Antibody Fv substitutions against a bacterial DUF3224 domain-containing protein

The target is a bacterial DUF3224 domain-containing protein: MIATGTFEVDLTPQEDEAAPAGRMVINKTYQGGLAGKGLGQMISKRTDNGVAVYFAIEEFEGTLKGRAGTFSLLHNGNMSAETQSLNISVLEGSASGDLAGLKGAMRIIQQDGKHSYELDFEL

The starting Fv, with heavy (HC) and light (LC) chains each numbered sequentially: VH: QITLKESGPTLVKPTQTLTLTCTFSGFSLGTFDNEDSWIRQPPGKALEWLASIDFRRKNGNNPSLKSRLTVTKDTSKNQVVLTMTNMDPVDTATYYCARLGIEPEQLQLKYVWGQGTLVTVSS VL: DIQMTQSPSSLSTSVGDRVTITCRASQGNTLQFAWYQQKPGKAPKLLIYAASRLQSGVASRFSGSGSGTDFTFTISSLQPEDVATYFCQQNLRFIMTFGQGTKLEIK

Here is the predicted structure of the unmutated complex.
Amino acid sequence: MIATGTFEVDLTPQEDEAAPAGRMVINKTYQGGLAGKGLGQMISKRTDNGVAVYFAIEEFEGTLKGRAGTFSLLHNGNMSAETQSLNISVLEGSASGDLAGLKGAMRIIQQDGKHSYELDFEL
Amino acid sequence: QITLKESGPTLVKPTQTLTLTCTFSGFSLGTFDNEDSWIRQPPGKALEWLASIDFRRKNGNNPSLKSRLTVTKDTSKNQVVLTMTNMDPVDTATYYCARLGIEPEQLQLKYVWGQGTLVTVSS
Amino acid sequence: DIQMTQSPSSLSTSVGDRVTITCRASQGNTLQFAWYQQKPGKAPKLLIYAASRLQSGVASRFSGSGSGTDFTFTISSLQPEDVATYFCQQNLRFIMTFGQGTKLEIK
Repeated sequence: MIATGTFEVDLTPQEDEAAPAGRMVINKTYQGGLAGKGLGQMISKRTDNGVAVYFAIEEFEGTLKGRAGTFSLLHNGNMSAETQSLNISVLEGSASGDLAGLKGAMRIIQQDGKHSYELDFEL
Repeated sequence: QITLKESGPTLVKPTQTLTLTCTFSGFSLGTFDNEDSWIRQPPGKALEWLASIDFRRKNGNNPSLKSRLTVTKDTSKNQVVLTMTNMDPVDTATYYCARLGIEPEQLQLKYVWGQGTLVTVSS
Repeated sequence: DIQMTQSPSSLSTSVGDRVTITCRASQGNTLQFAWYQQKPGKAPKLLIYAASRLQSGVASRFSGSGSGTDFTFTISSLQPEDVATYFCQQNLRFIMTFGQGTKLEIK
């Protein structure tokens, strides 16, 4: 099953002198097949020459195609000179409410500065 | 879109200290591992990097100007501040701030510049 | 210290011609390499980032290529509005380096 839509995102840096990597809070608002809020925590690192990685756990609350519930998304993004990869997946076992048992993966659609997603999921 | 704006005096006298502020504002996708820079351009001359500071307040200064430059960051105000001591007429230039960061879900470097502010040093 | 050698320093050519500008860095980094256009009295305009990626809203006649320490900027067919100074820029954390610029004119 496929859910599509758009999102708005804001990253808020967290000041933490002891942390070895960058830390941010993610705030998202989803519209479309997902309707609701995402709240996440992000860690990241960029090398001096611009190779980068980020990881995040994002907590969604709202509806998926009208079904109410919550679930977690795991992000792993990598950027190097040769490759870029982004994996966003539903953490199995994280879903609640009418979304219990949710599995899936999310793809980001890059188009004209729009922030669009495609969630391929199973219930 | 994130917007950068330089602010501060447009006229200073020789020997005075220049303080410029870069303010970040506007709705945007956030970027992570940001590095903020001050750059100047004397009239008719090449761009000259002055100083940079990252999200953890680690910094680097142009070695030829190192003793004159201080860069600081206030994340609560979304500001980066340049202080340059002992101004001289040769320091007359347009001063820019700029941000380099990475958009997480798009995995792209993002460069954003301010519009610049002309600072004239004369008696 | 990172050194940037940009060539040529100036170029005069005709509308419709192919323009090529090169930069050589003493320490190369494709990911944080960019090309800018600057017209008199204006702020620099980003054209190319990550060595080869076209900035949104920039005409497709502009392109960039290169890896390691050698980078090339190309205008496939010069237009009258392309009269400007062009320069390369590399960022290595806490060190930002600019080429000296190439002044492009039309004959």

All structures and outcomes here are computed, and none has been confirmed by experiment.

Step 1 makes the substitutions HC L29R, HC P104K and HC L107M. HC L29 has no stable contact, HC P104 rests on target L11, M42 and Y54, and HC L107 lies against target Y54, G77, N78, S85 and L86. With these changes, the binder's predicted hold tightens, and all three are carried forward. HC R29 forms a salt bridge with target D10 and a backbone hydrogen bond with L11, HC K104 adds target I26, and HC M107 trades target S85 and L86 for M79. The wider contact may explain the gain, but no single substitution can be credited.

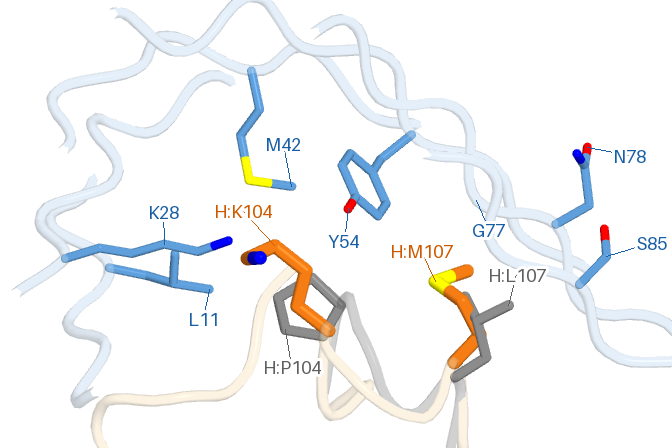
HC L107M and HC P104K near target L11, M42, Y54 and N78, with old side chains gray, new ones orange and target residues blue. Here and below, any dashes link polar atoms that lie close in one sampled model; only those that persist from model to model count as bonds in the text.

Step 2 tries HC D33W, HC K104W and HC Q108T. HC D33 hydrogen-bonds to target S44 and R46, HC K104 covers target L11, I26, M42 and Y54, and HC Q108 grazes target M79 and Q84. Carrying these, the binder is predicted to be weaker than the best design so far. HC W33 keeps none of the hydrogen bonds, HC W104 shifts toward target F7 and H75, and HC F32 loses target L11 and M24. Two bulky rings may crowd the loops out of position.

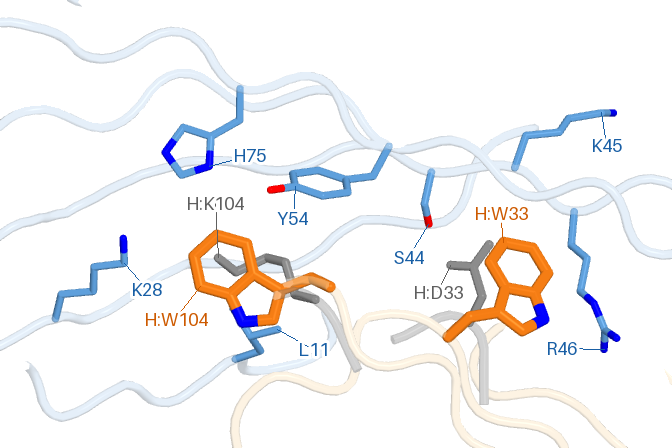
HC K104W and HC D33W near target S44, R46, Y54 and H75.

Step 3 pairs HC R29N with LC Q32W, replacing the salt bridge to target D10 and a hydrogen bond to target R46. Against the best design so far, the variant ranks about equally for predicted binding. HC N29 only brushes the target, while LC W32 lies on target R46 and G50. Either the lost bonds matter little or the new packing compensates.

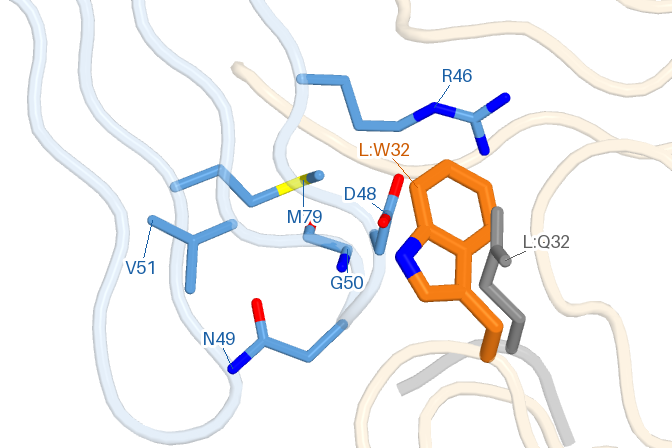
LC Q32W near target R46, N49 and G50.

Step 4 introduces HC L100F and HC Q106L, where the old residues skim target R46 and Q84, respectively. In predicted binding, it is roughly a tie with the best design so far. HC F100 meets target R46 and HC L106 meets target Q110, but small losses elsewhere may cancel any benefit.

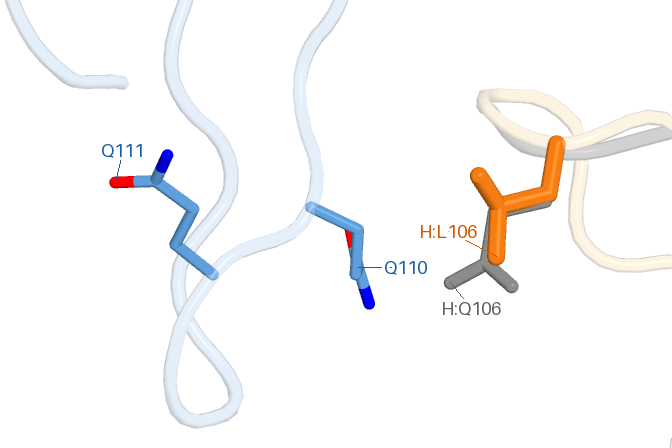
HC Q106L near target Q110 and Q111.

Step 5 shortens two side chains through HC E105D and LC Q32N. HC E105 touches target F7 and H115, and LC Q32 bonds to target R46. With both shortened, the modelled hold is essentially unchanged. HC D105 gains a hydrogen bond to target H115 while LC N32 loses the one to target R46, possibly an even exchange.

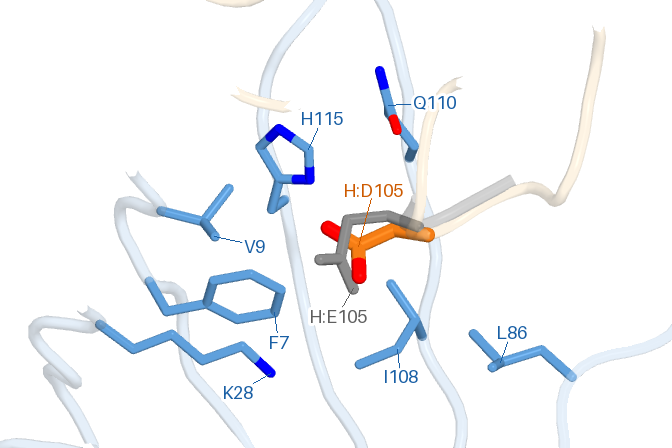
HC E105D near target F7, I108 and H115.

Step 6 combines HC F32I, HC D33L and LC N29I. HC F32 spans target L11, M24, M42, S44 and Y54, HC D33 bonds to target S44 and R46, and LC N29 touches target N49. The resulting binder is expected to differ little from the best design so far. HC I32 retains target M24, M42 and Y54, HC L33 keeps a backbone bond to target R46, and LC I29 loses contact. Hydrophobic packing and the backbone bond seem sufficient here.

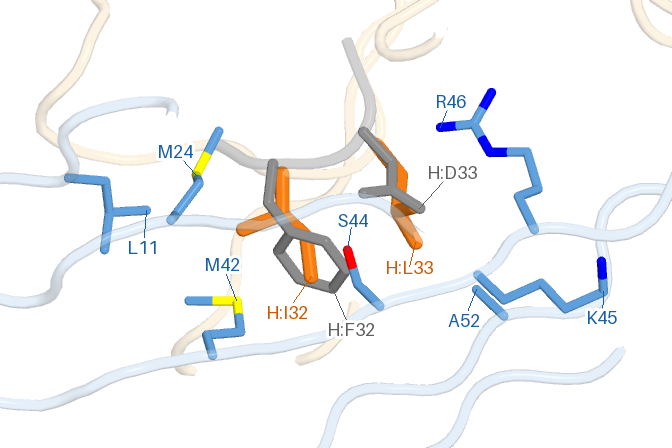
HC F32I and HC D33L near target M24, M42, S44 and R46.

Step 7 makes HC R29I, HC I102M and HC M107N. HC R29 pairs with target D10, HC I102 sits on target R46, A52 and M79, and HC M107 on target Y54 and G77 to M79. Compared with the best design so far, the variant ranks far lower for predicted binding. It cannot be placed reliably, so its contacts are unknown. A short, polar HC N107 on a largely hydrophobic patch is a plausible cause, though the other changes may contribute.

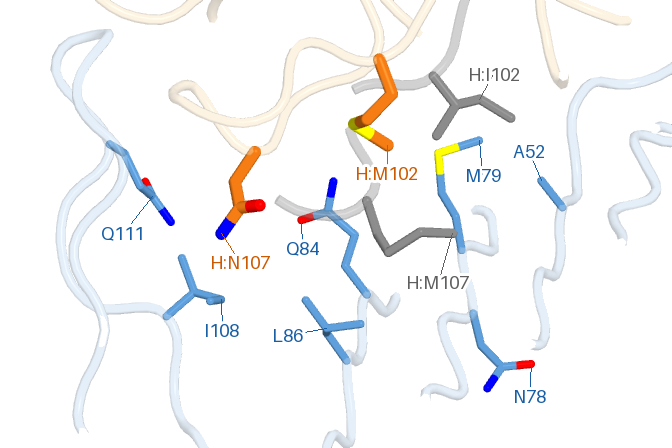
HC M107N and HC I102M, overlaid on the earlier pose, near target A52, N78 and M79.

Step 8 joins HC Q106T to LC Q32N. HC Q106 grazes target Q84, and LC Q32 bonds to target R46. Predicted binding gives neither the variant nor the best design so far a clear advantage. HC T106 reaches target Q110, and LC N32 again gives up its hydrogen bond, which suggests that bond is dispensable.

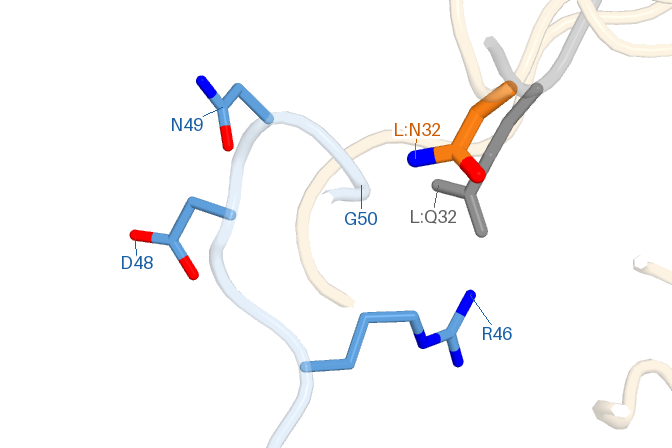
LC Q32N near target R46 and D48.

Step 9 tests HC G30W and LC N29Y. HC G30 lightly touches target L11, and LC N29 rests on target N49. With these substitutions, the predicted hold loosens sharply. Neither ring finds a lasting contact, and HC F32, HC D33 and HC K104 each lose an interaction. The added bulk may disturb how the binder sits, but the contacts do not show which ring is responsible.

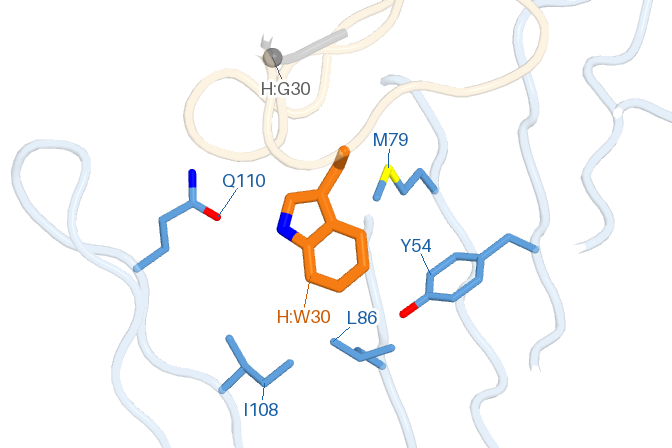
HC G30W, with the old binder overlaid on the new pose, and target Y54, M79 and I108.

Step 10 brings in HC R56Q and HC E105R. HC R56 bonds to the backbone of target A19, and HC E105 lies against target F7 and H115. Carrying both, the binder is predicted to be much weaker than the best design so far. No dependable arrangement of the complex emerges. Charge reversal at HC 105 may be the trouble, since HC K104 and target K28 already place positive charge nearby.

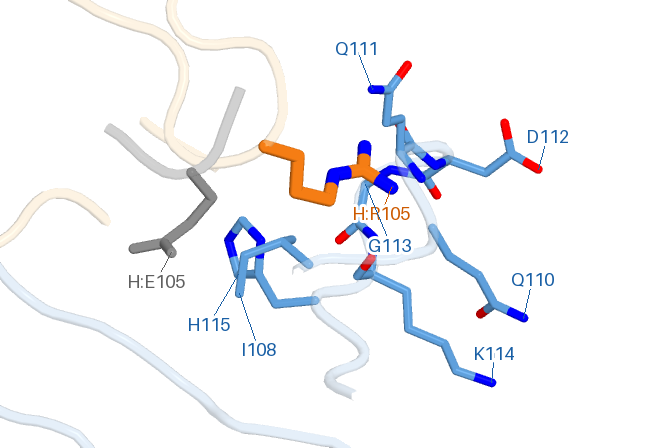
HC E105R, overlaid on the earlier pose, near target I108, Q110 and H115.

Step 11 makes HC L100D and LC I95P. HC L100 skims target R46, and LC I95 has no regular partner. The variant ranks about level with the best design so far for computed binding. HC D100 forms a salt bridge with target R46, perhaps offset by the cost of desolvating the charges or by LC L31 losing target G50 and A81.

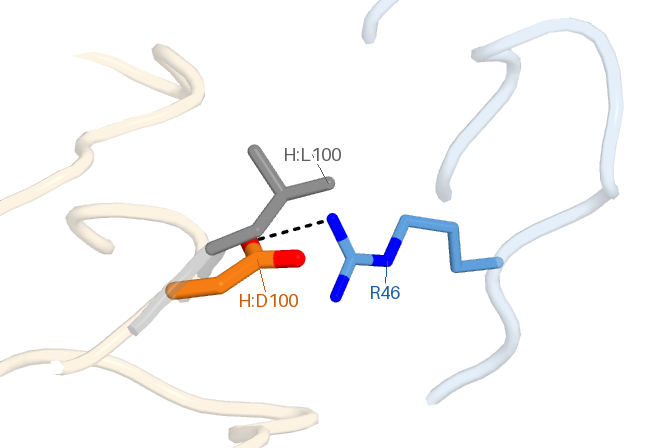
HC L100D beside target R46.

Step 12 applies HC K104P and LC N29I. HC K104 contacts target L11, I26, M42 and Y54, and LC N29 contacts target N49. Against the best design so far, the prediction is a near tie. The restored proline keeps all those partners but I26, and LC I29 again loses contact. The lysine probably serves through its hydrocarbon stem more than its charge.

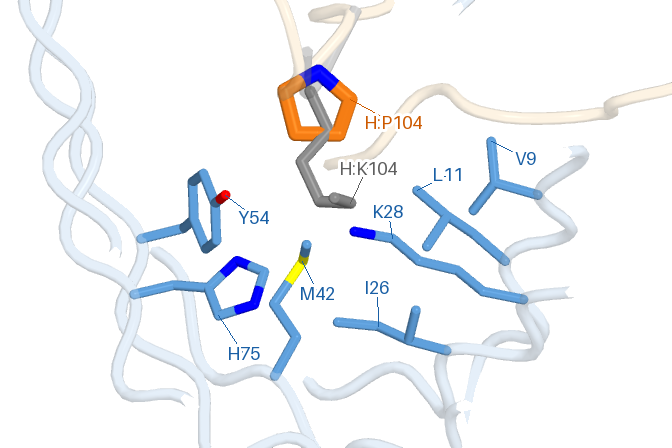
HC K104P near target L11, I26, M42 and Y54.

Step 13 pairs HC G30Y with HC K104I. The glycine brushes target L11, and the lysine occupies the patch around target M42. With this pair, the predicted hold stays about the same. HC Y30 reaches target V9 and hydrogen-bonds to H115, so a ring can fit at this position. HC I104 keeps target L11, M42 and Y54, apparently filling the same role as lysine or proline.

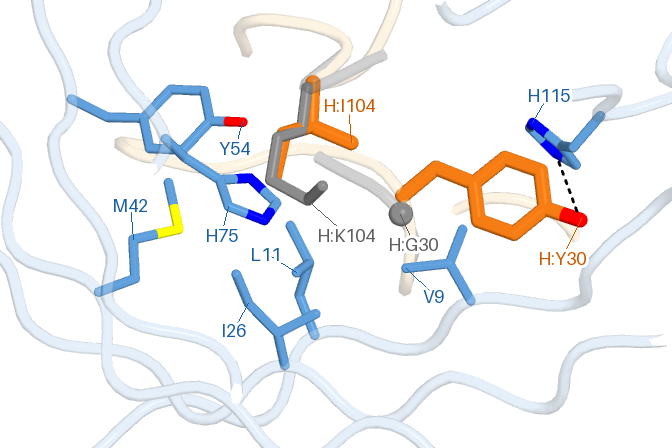
HC K104I and HC G30Y near target V9, L11, Y54 and H115.

Step 14 tries HC F32R and HC L109S. HC F32 lies among target L11, M24, M42, S44 and Y54, and HC L109 leans on target M79. This binder is expected to be far weaker than the best design so far. Its placement is too uncertain to read contacts from. Putting charged or polar groups against hydrophobic surface is the likely cost, though the two effects cannot be separated.

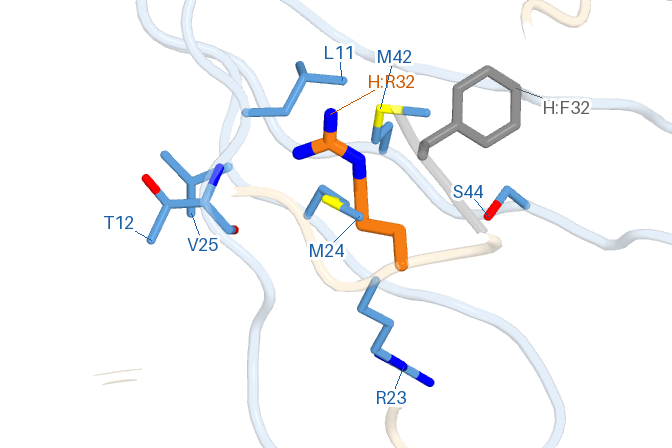
HC F32R, overlaid on the earlier pose, near target L11, M24 and M42.

Step 15 introduces HC L100Y and LC L31Q. HC L100 grazes target R46, and LC L31 covers target N49, G50, V51 and A81. Set beside the best design so far, the variant ranks about equally for predicted binding. HC Y100 settles against target R46, while LC Q31 keeps only target N49. The gain and loss may balance, or both may be minor.

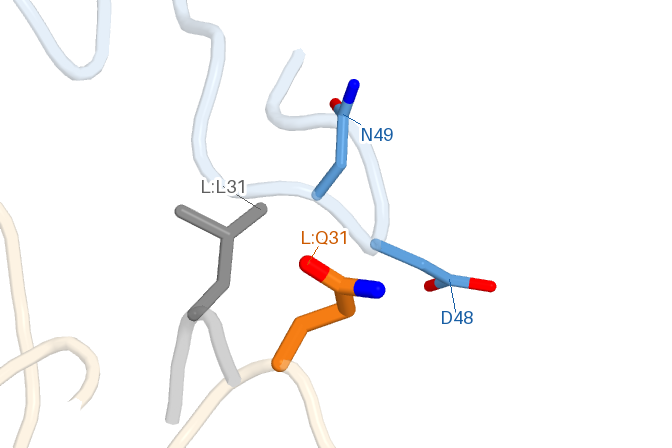
LC L31Q, with the old binder overlaid on the new pose, near target D48 and N49.

Step 16 makes HC D33G and LC F94Y. HC D33 hydrogen-bonds to target S44 and R46, and LC F94 makes no stable contact. In predicted binding, the advantage goes to the variant over the best design so far, and both substitutions are kept. HC G33 retains a backbone bond to target R46, and LC Y94 just reaches target D48. HC F32 adds target A52, while HC Q106 and LC N29 gain hydrogen bonds to target Q84 and N49. Glycine may let the loop settle better, although the tyrosine could also contribute.

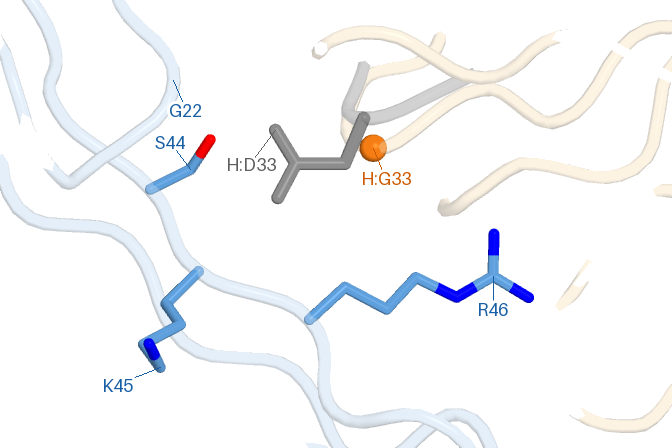
HC D33G near target S44, K45 and R46.

Step 17 combines HC T31I and HC R56E. HC T31 skims target L11 and M24, while HC R56 bonds to the backbone of target P20 and sits near the similarly charged K45. With these substitutions, the predicted hold tightens, and both are kept. HC E56 forms a salt bridge with target K45 and rests on A21, while HC I31 remains peripheral. Turning repulsion into attraction is the likeliest reason, though it is not tested alone.

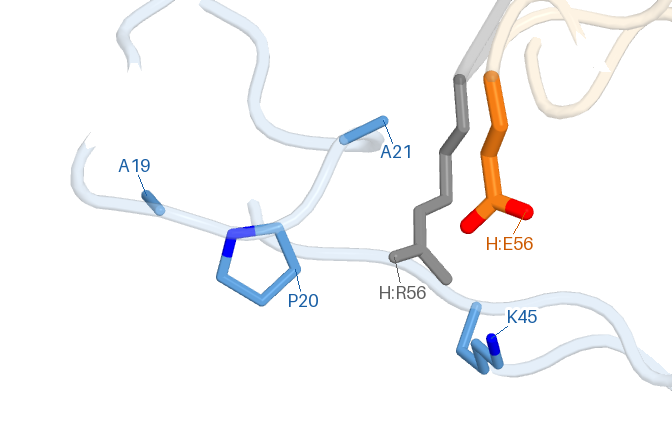
HC R56E near target P20, A21 and K45.

The best design overall carries the substitutions of steps 1, 16 and 17 and is predicted to bind far better than the starting Fv: VH: QITLKESGPTLVKPTQTLTLTCTFSGFSRGIFGNEDSWIRQPPGKALEWLASIDFERKNGNNPSLKSRLTVTKDTSKNQVVLTMTNMDPVDTATYYCARLGIEKEQMQLKYVWGQGTLVTVSS VL: DIQMTQSPSSLSTSVGDRVTITCRASQGNTLQFAWYQQKPGKAPKLLIYAASRLQSGVASRFSGSGSGTDFTFTISSLQPEDVATYFCQQNLRYIMTFGQGTKLEIK

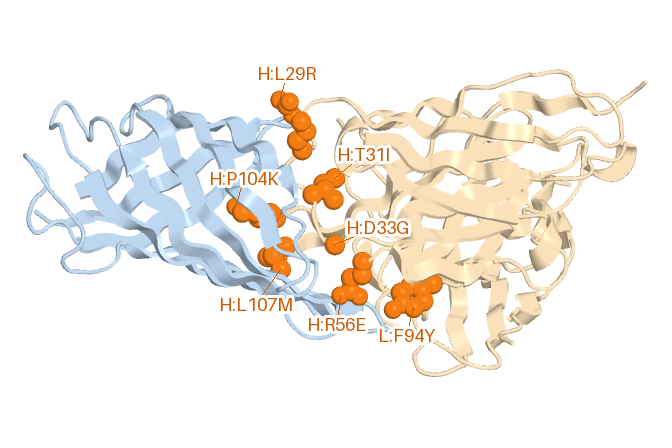
The whole final complex, with the target pale blue, the binder pale orange and changed side chains as orange spheres.

The predictions favor a binder that covers the target's strands around L11, M42, Y54 and M79 with nonpolar surface. That means phenylalanine or isoleucine at HC 32, aliphatic residues such as HC I102, HC M107 and HC L109, and a moderately sized side chain at HC 104, where lysine, proline and isoleucine all serve. Around this core they favor glycine at HC 33, glutamate at HC 56 opposite target K45, and an acidic residue at HC 105. HC R29 complements target D10 but appears replaceable, as do LC L31 and LC Q32 along the target's D48 to G50 loop. Extra contacts from HC 100 to target R46 bring no evident gain.

The predictions disfavor variants with polar or charged replacements at HC 32, 107 and 109, arginine at HC 105, tryptophan at HC 30, 33 or 104, or tyrosine at LC 29. Each of these comes with other substitutions, so the individual warnings remain inferences.